# Shaping a nanobody against an L7Ae-family protein

The target is a ribosomal protein L7Ae/L30e/S12e/Gadd45 domain-containing protein from the FCB group of bacteria. Its binder is a 121-residue nanobody, and both chains are numbered sequentially, without an antibody scheme.

Target sequence: MSELDSEAASALASLVGIGCQSGDTVMGLSAVRRARELAFVFADAELAQGTLGELSRLRGSGTRVYRVTPLRLLTAAAGREDVLVVGIKPGSLADGIAKKM

Starting nanobody: QVQLVESGGRLVQTGGSLRLSCAASGDILSIINVGWFRQAPGKEREFVAAILFSDDSAYYADSVAGRFTISRDNAKNTVALQMNSLKPEDTAIYYCAAKVKGNAAGLYGYWGQGTQVTVSS

Predicted complex (target, then binder):
Amino acid sequence: MSELDSEAASALASLVGIGCQSGDTVMGLSAVRRARELAFVFADAELAQGTLGELSRLRGSGTRVYRVTPLRLLTAAAGREDVLVVGIKPGSLADGIAKKM
Amino acid sequence: QVQLVESGGRLVQTGGSLRLSCAASGDILSIINVGWFRQAPGKEREFVAAILFSDDSAYYADSVAGRFTISRDNAKNTVALQMNSLKPEDTAIYYCAAKVKGNAAGLYGYWGQGTQVTVSS
Repeated sequence: MSELDSEAASALASLVGIGCQSGDTVMGLSAVRRARELAFVFADAELAQGTLGELSRLRGSGTRVYRVTPLRLLTAAAGREDVLVVGIKPGSLADGIAKKM
Repeated sequence: QVQLVESGGRLVQTGGSLRLSCAASGDILSIINVGWFRQAPGKEREFVAAILFSDDSAYYADSVAGRFTISRDNAKNTVALQMNSLKPEDTAIYYCAAKVKGNAAGLYGYWGQGTQVTVSS
């Protein structure tokens, strides 16, 4: 599982916020587990190792998975400092995120 | 404070094109992004497109991707939505909205009055 550094995470925060408005950002572990298809998953590095391992296995279906320390760098702009995992659905938002990485 | 005024909505035929404009005034330097939203009668408002003021990167709802283009003219403080290949499903009131520094996360704090777009078959 790759690490997303804090400067990169801060640069993506506006896109995560746009995704909340567009419906392309999925918030929280339960929602990520239920999602049918994700281009990205960003996980707080403080998650239990078992949970990080579960999320890392999503790479087998093409999902790009990153640790973020702390995840609120991505989620504070969306008002969700309470979540430890976010997912991004495929589409133009995910493409924009990929280009900024 | 920011004021937004939409213009350009009208009746067009299916397959036609239309350009909407959103004129921004007031505290322009506080704007982080501008989005276009639309609301059809009896439906919830939905996201259409957004443009980041930092680098002019653009993002689209799946339903309009490839047909609509959002762009910005910094000199005039306007944001445009070029709508091509219009379908009856695009019929709605279109709103521009601005997210500014200091707004609660995820919220667009300033909204225009709306402009009606009607696409006839």

The site is mostly helical. It includes the target's hydrophobic L15, I18 and L93, polar S14, Q21 and S22, small A77 and A78, and charged K100. In the starting nanobody, framework residues F37 and F47 meet Q21, while F47 and the CDR2 residues A50, L52 and Y59 gather around I18. Binder D55 forms a salt bridge with K100, and CDR3 reaches Q21 and A77.

All structures and changes in binding described here are computed, and none has been checked by experiment. Each round mutates the parent, the best design so far, which is replaced only when a variant improves on it.

## CDR2 and its neighboring loops

Round 1 combines Y59V with K101S and is predicted to bind more weakly than the parent. Binder Y59 lies against target L15, I18 and L93, whereas K101 in CDR3 has no stable partner. Valine offers less hydrophobic surface, but the variant cannot be placed reliably on the target, so the cause remains open.

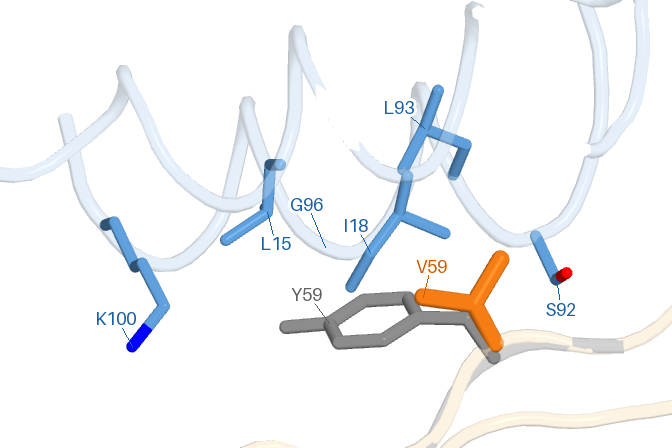
Y59V beside target L15, I18 and L93, with the old side chain gray, the new one orange and target residues blue. These views use one predicted model apiece and draw its polar contacts as dashes; the discussion ignores those that don't recur across predictions.

In round 2, the CDR3 mutations G106Y and Y108K leave expected affinity about the same. G106 gives up backbone hydrogen bonds to target Q21 and A77, while the new tyrosine rests against target E81 and hydrogen-bonds to it. Position 108 loses its faint contact with target I18 and Q21, and binder L107 replaces A105 against A77. These gains and losses may cancel.

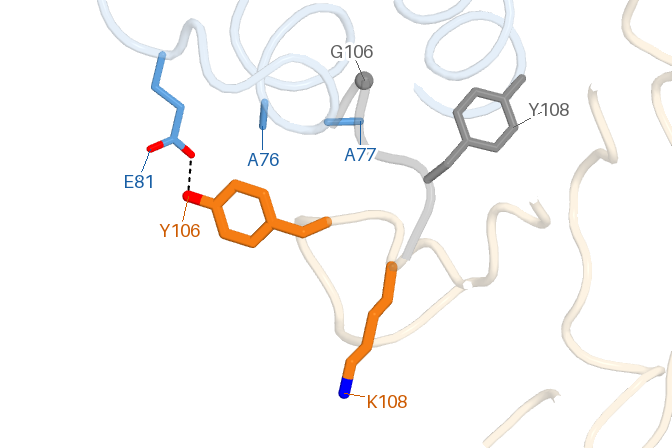
G106Y and Y108K with target A76, A77 and E81.

Round 3, Y59F with Y108V, is disfavored by the calculation. One mutation removes a hydroxyl from the ring covering target L15, I18 and L93, and the other removes a ring that grazes I18 and Q21. No dependable complex emerges to show which loss matters.

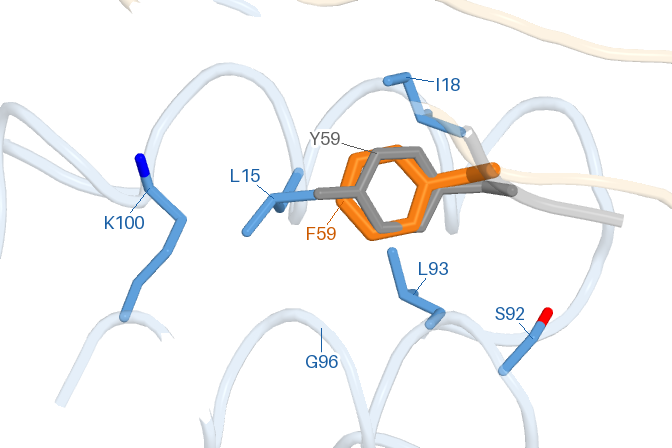
Y59F near target L15, I18 and L93.

Round 4 introduces I32L in CDR1 and S57P in CDR2, a pair expected to reduce affinity. The original residues only brush target S14 and K100, respectively. Proline may restrict the CDR2 backbone unhelpfully, although the variant's placement is too uncertain to tell.

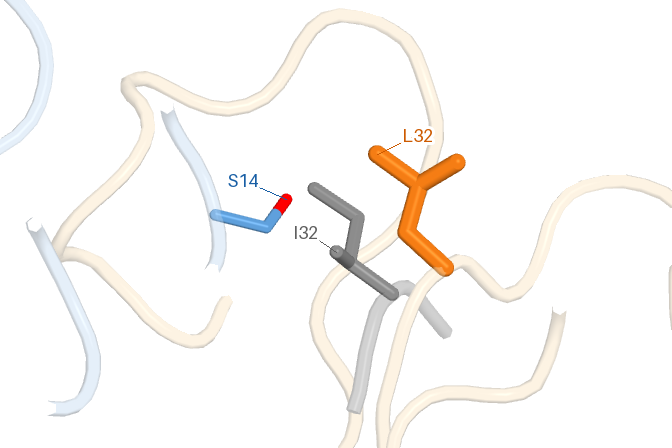
I32L beside target S14.

Round 5 pairs Y59V with L107Q and is predicted to bind more tightly, so both mutations enter the parent. V59 keeps target I18 and L93 but releases L15. Elsewhere, binder N33 gains contact with target I18, and binder L52 with target S14. Neither leucine nor glutamine at CDR3 position 107 holds a steady contact. The smaller valine may let its neighbors settle closer, but given round 1, its value appears to depend on the accompanying mutation.

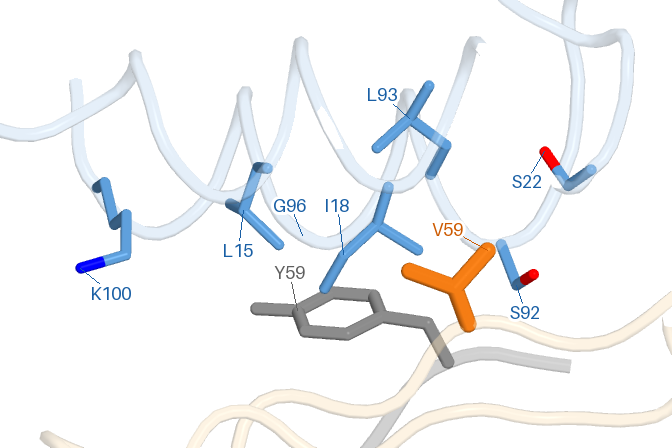
Y59V among target L15, I18, S22 and L93.

With V59L and Y108F, round 6 is expected to reduce affinity sharply. In the parent, V59 touches target I18 and L93, and Y108 now rests on target Q21. Both substitutions are conservative, yet no well-defined complex results. The longer leucine may fit poorly, or the tyrosine hydroxyl may matter.

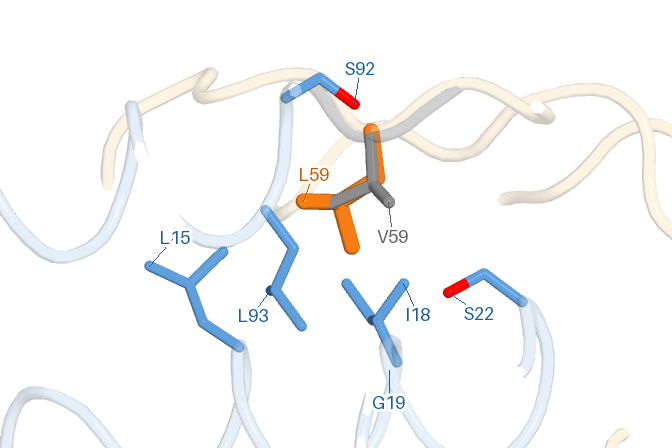
V59L with target L15, I18 and L93.

Round 7 brings I32R and S57K, which the calculation strongly disfavors. The parent's I32 and S57 lie just within reach of target S14 and L15, respectively. Long, positively charged side chains could be costly to bury there, though there is no reliable structure to confirm it.

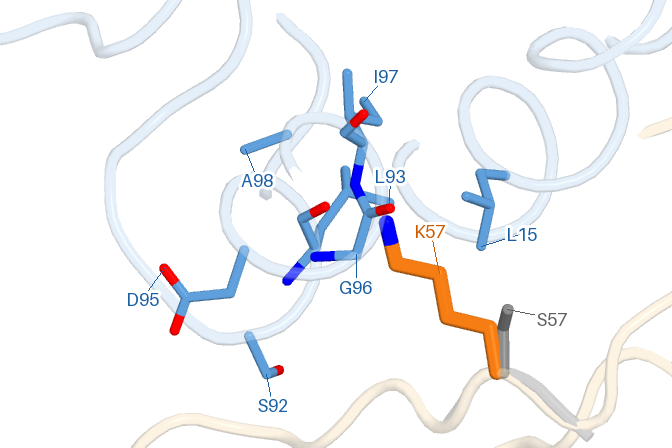
S57K near target L15, L93 and G96.

Round 8 makes F53L and S57V in CDR2 and is expected to enhance affinity greatly. Both are carried forward. Where serine only grazes target L15, valine packs against it, while position 53 has no lasting contact before or after. Matching a nonpolar side chain to leucine is a plausible source of the gain, but an indirect contribution from F53L cannot be excluded.

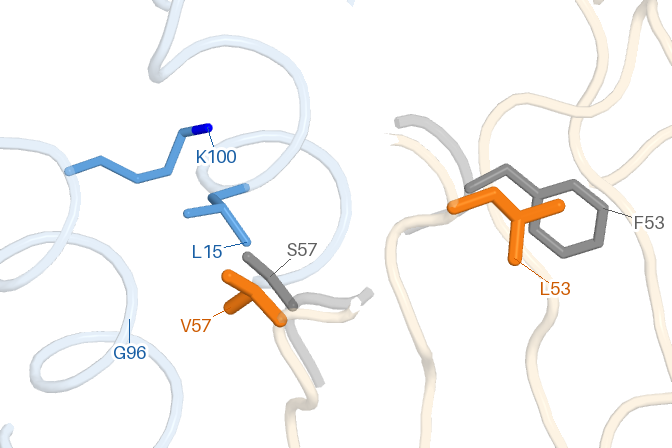
S57V and F53L with target L15, G96 and K100.

The round 9 variant, A50I with Y108P, is predicted to bind far more weakly. Binder A50 already touches target I18, so isoleucine may crowd it. Proline removes the ring that lies on target Q21 and constrains CDR3. Either could explain why the model finds no convincing arrangement.

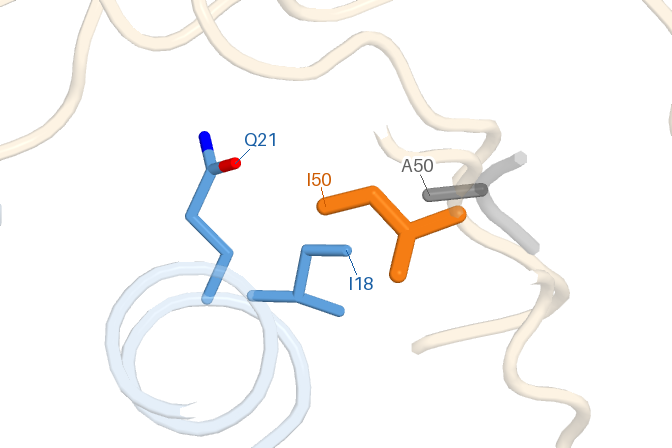
A50I beside target I18 and Q21.

Round 10 combines I28T with the reversion V59Y and is strongly disfavored by the calculation. I28 in CDR1 has no consistent contact, while V59 sits on target I18 and L93. The variant's position is unresolved. Tyrosine fits the starting design, so it may be too bulky for the altered CDR2, or threonine may disturb CDR1.

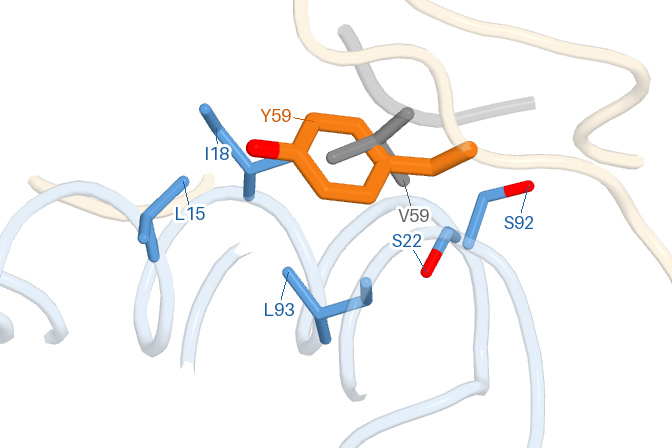
V59Y near target L15, I18 and L93.

## CDR3 and the surface around target A77

In round 11, the binder's CDR3 mutations K99D and K101S are favored by the calculation and join the parent. Neither position contacts the target steadily, before or after. Binder L52 actually loses target S14, A105 loses target A78, and G106 loses its backbone hydrogen bond to target A77, so the contacts do not explain the gain. Reduced positive charge or a changed loop shape might. K101S also occurs in the disfavored round 1 and cannot be credited alone.

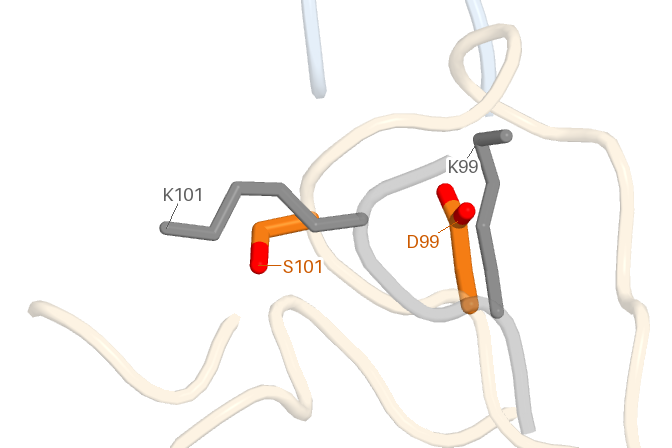
Binder mutations K99D and K101S, with no target residue near enough to draw.

Round 12 tests L29F and A105P, with essentially no change in predicted binding. Position 29 in CDR1 remains without a steady partner. Proline at 105 still lies against target A77 but loses alanine's backbone hydrogen bond to it, consistent with proline's lack of an amide hydrogen. A stiffer loop may offset that loss.

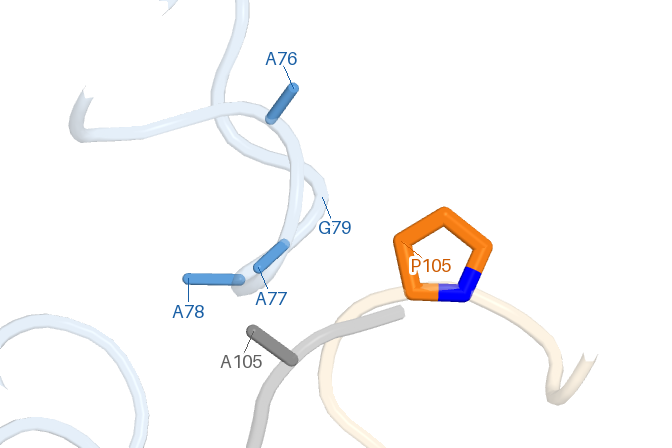
A105P beside target A76, A77, A78 and G79.

## The loops around target I18, Q21 and K100

Round 13, N33R with A58P, is expected to reduce affinity substantially. N33 in CDR1 rests on target I18, and A58 in CDR2 skims target S92. The variant has no trustworthy placement, leaving arginine's bulk and proline's backbone restriction as possible causes.

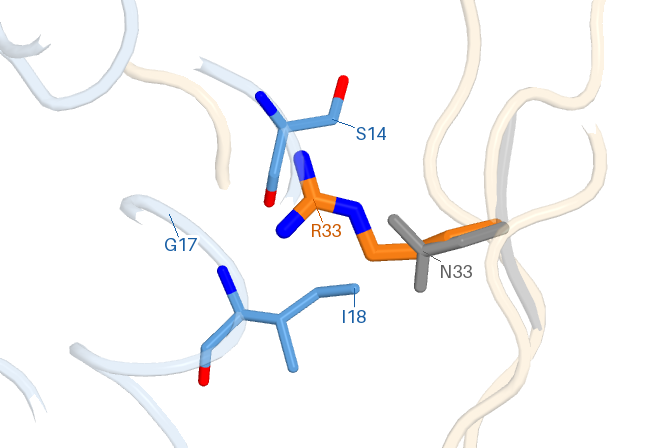
N33R near target S14, G17 and I18.

A50V and Y108N, in round 14, yield a design predicted to bind much more weakly. V50 still meets target I18, but N108 hardly reaches target Q21. The nanobody shifts, separating its F47 from Q21 and its V57 from target L15 and G96. Added bulk at 50 or the missing ring at 108 may thus unseat contacts elsewhere.

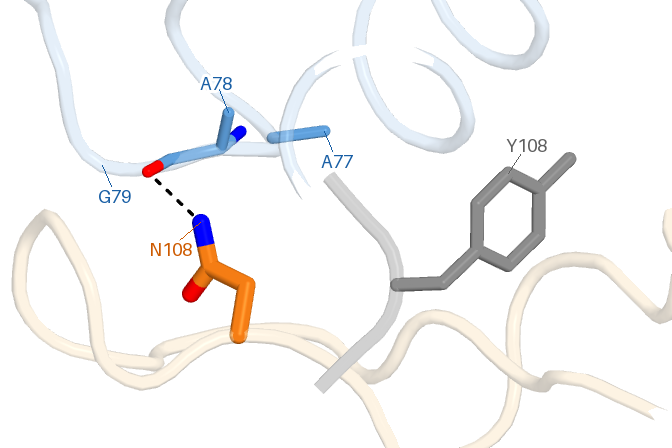
Y108N with target A77, A78 and G79.

Round 15 introduces V59P and G106L, and the calculation disfavors them. Proline retains target I18 and L93 and adds L15, whereas L106 loses glycine's backbone hydrogen bond to target Q21 and finds no replacement. The lost bond, or strain from proline, may outweigh the extra packing.

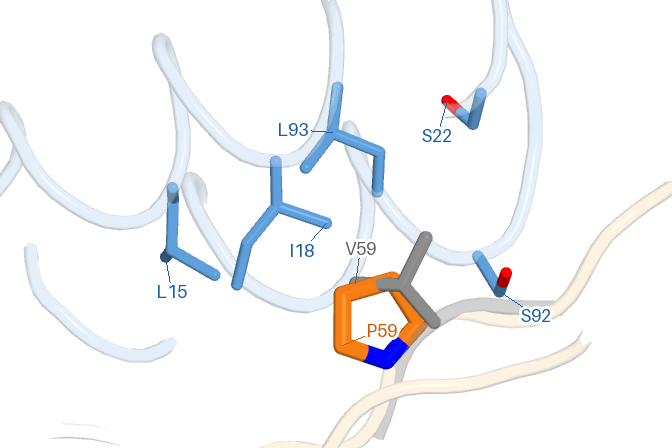
V59P among target L15, I18 and L93.

In round 16, D55Y and G106D are expected to reduce affinity by a wide margin. Tyrosine packs against target K100 and hydrogen-bonds to it, but cannot reproduce aspartate's salt bridge. D106 loses the backbone bond to target Q21. Both losses plausibly contribute, and unlike tyrosine in round 2, aspartate at 106 gains no alternative partner.

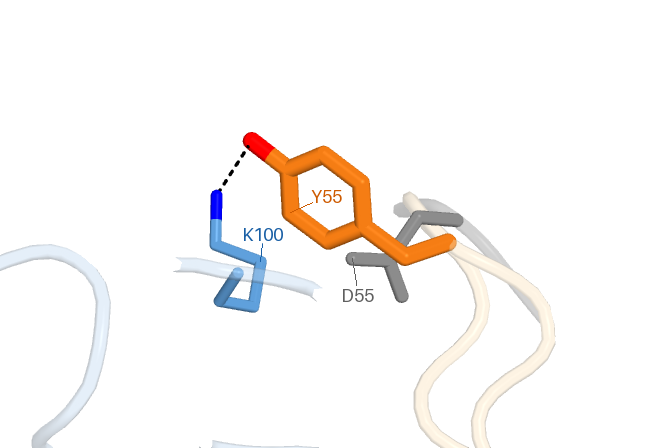
D55Y beside target K100.

Round 17 pairs N33R with A104L and is predicted to bind far more weakly. Arginine keeps target I18 and adds hydrogen bonds to target S14, including its backbone. In CDR3, however, L104 only grazes target A77, where alanine sits snugly, and Y108 loses its packing on target Q21. The new hydrogen bonds apparently do not make up for a poorer overall fit.

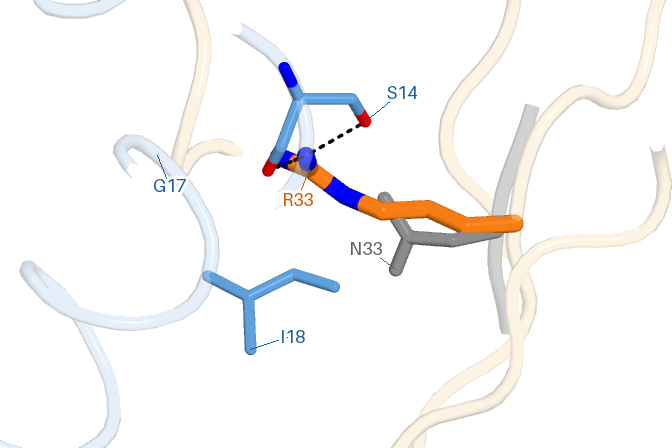
N33R with target S14, G17 and I18.

Round 18 makes A50E and A58V, which the calculation heavily disfavors. Glutamate puts a charge where alanine meets the hydrophobic target I18, and valine enlarges a residue at the margin near target S92. Burying that charge is a likely penalty, although no reliable complex is available to show it.

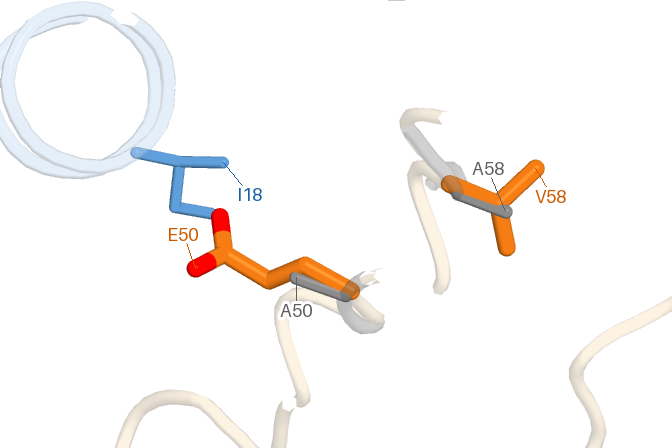
A50E and A58V with target I18.

Round 19, L52F with A105S, is predicted to bind about as tightly as the parent, which is retained. Phenylalanine extends leucine's contact with target L15 to S14, I18 and K100. Binder V57 trades L15 for target K99 and K100, and binder D99 gains a hydrogen bond to S14. Meanwhile, S105 loses both packing and the backbone bond to target A77, and binder N33 and A50 leave I18. The interface seems rearranged without net benefit.

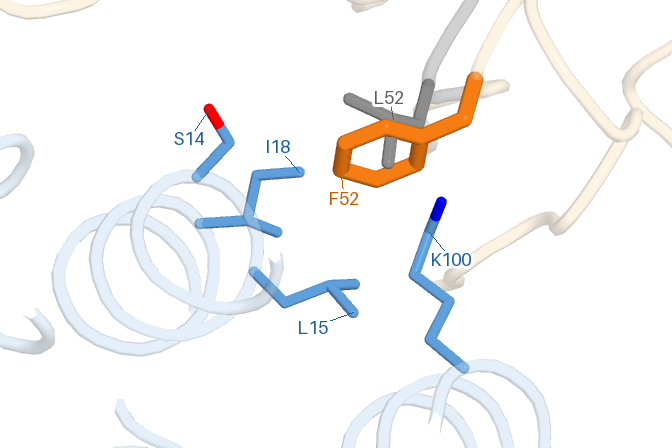
L52F among target S14, L15, I18 and K100.

## The interface as a whole

The best design is the round 11 variant, carrying F53L, S57V, Y59V, K99D, K101S and L107Q. It is predicted to bind far more tightly than the starting nanobody, and its interface is modelled with confidence.

Final nanobody: QVQLVESGGRLVQTGGSLRLSCAASGDILSIINVGWFRQAPGKEREFVAAILLSDDVAVYADSVAGRFTISRDNAKNTVALQMNSLKPEDTAIYYCAADVSGNAAGQYGYWGQGTQVTVSS

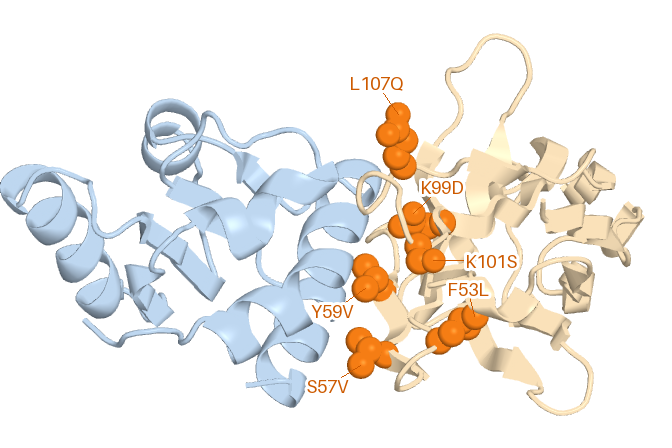
The final complex, with the target pale blue, the binder pale orange and side chains that differ from the start as orange spheres.

The predictions favor compact nonpolar side chains over the target's hydrophobic patch. Binder A50 meets I18, V59 spans I18 and L93, and L52 and V57 cover L15, with the binder's N33 and F47 also bordering I18. Around this core, the binder's aromatic F37, F47 and Y108 lie against target Q21, its acidic D55 pairs with target K100, and its small A104 and A105 fit against target A77. Backbone hydrogen bonds link binder Y60, A105 and G106 to target S92, A77 and Q21, respectively. Removing the lysines at binder positions 99 and 101 together is also favored, though no direct contact explains it. Binder D62 remains near the like-charged target D24, a pairing no round tests.

The calculations disfavor variants that enlarge binder A50, put arginine at 33, give up the D55 salt bridge, or lose the G106 hydrogen bond without a new contact. No variant that replaces Y108 or V59 improves on its parent. Because the mutations come in pairs, these preferences are inferences about individual positions. Taken together, they favor a close fit that preserves the surrounding polar contacts over larger side chains that simply touch more of the target.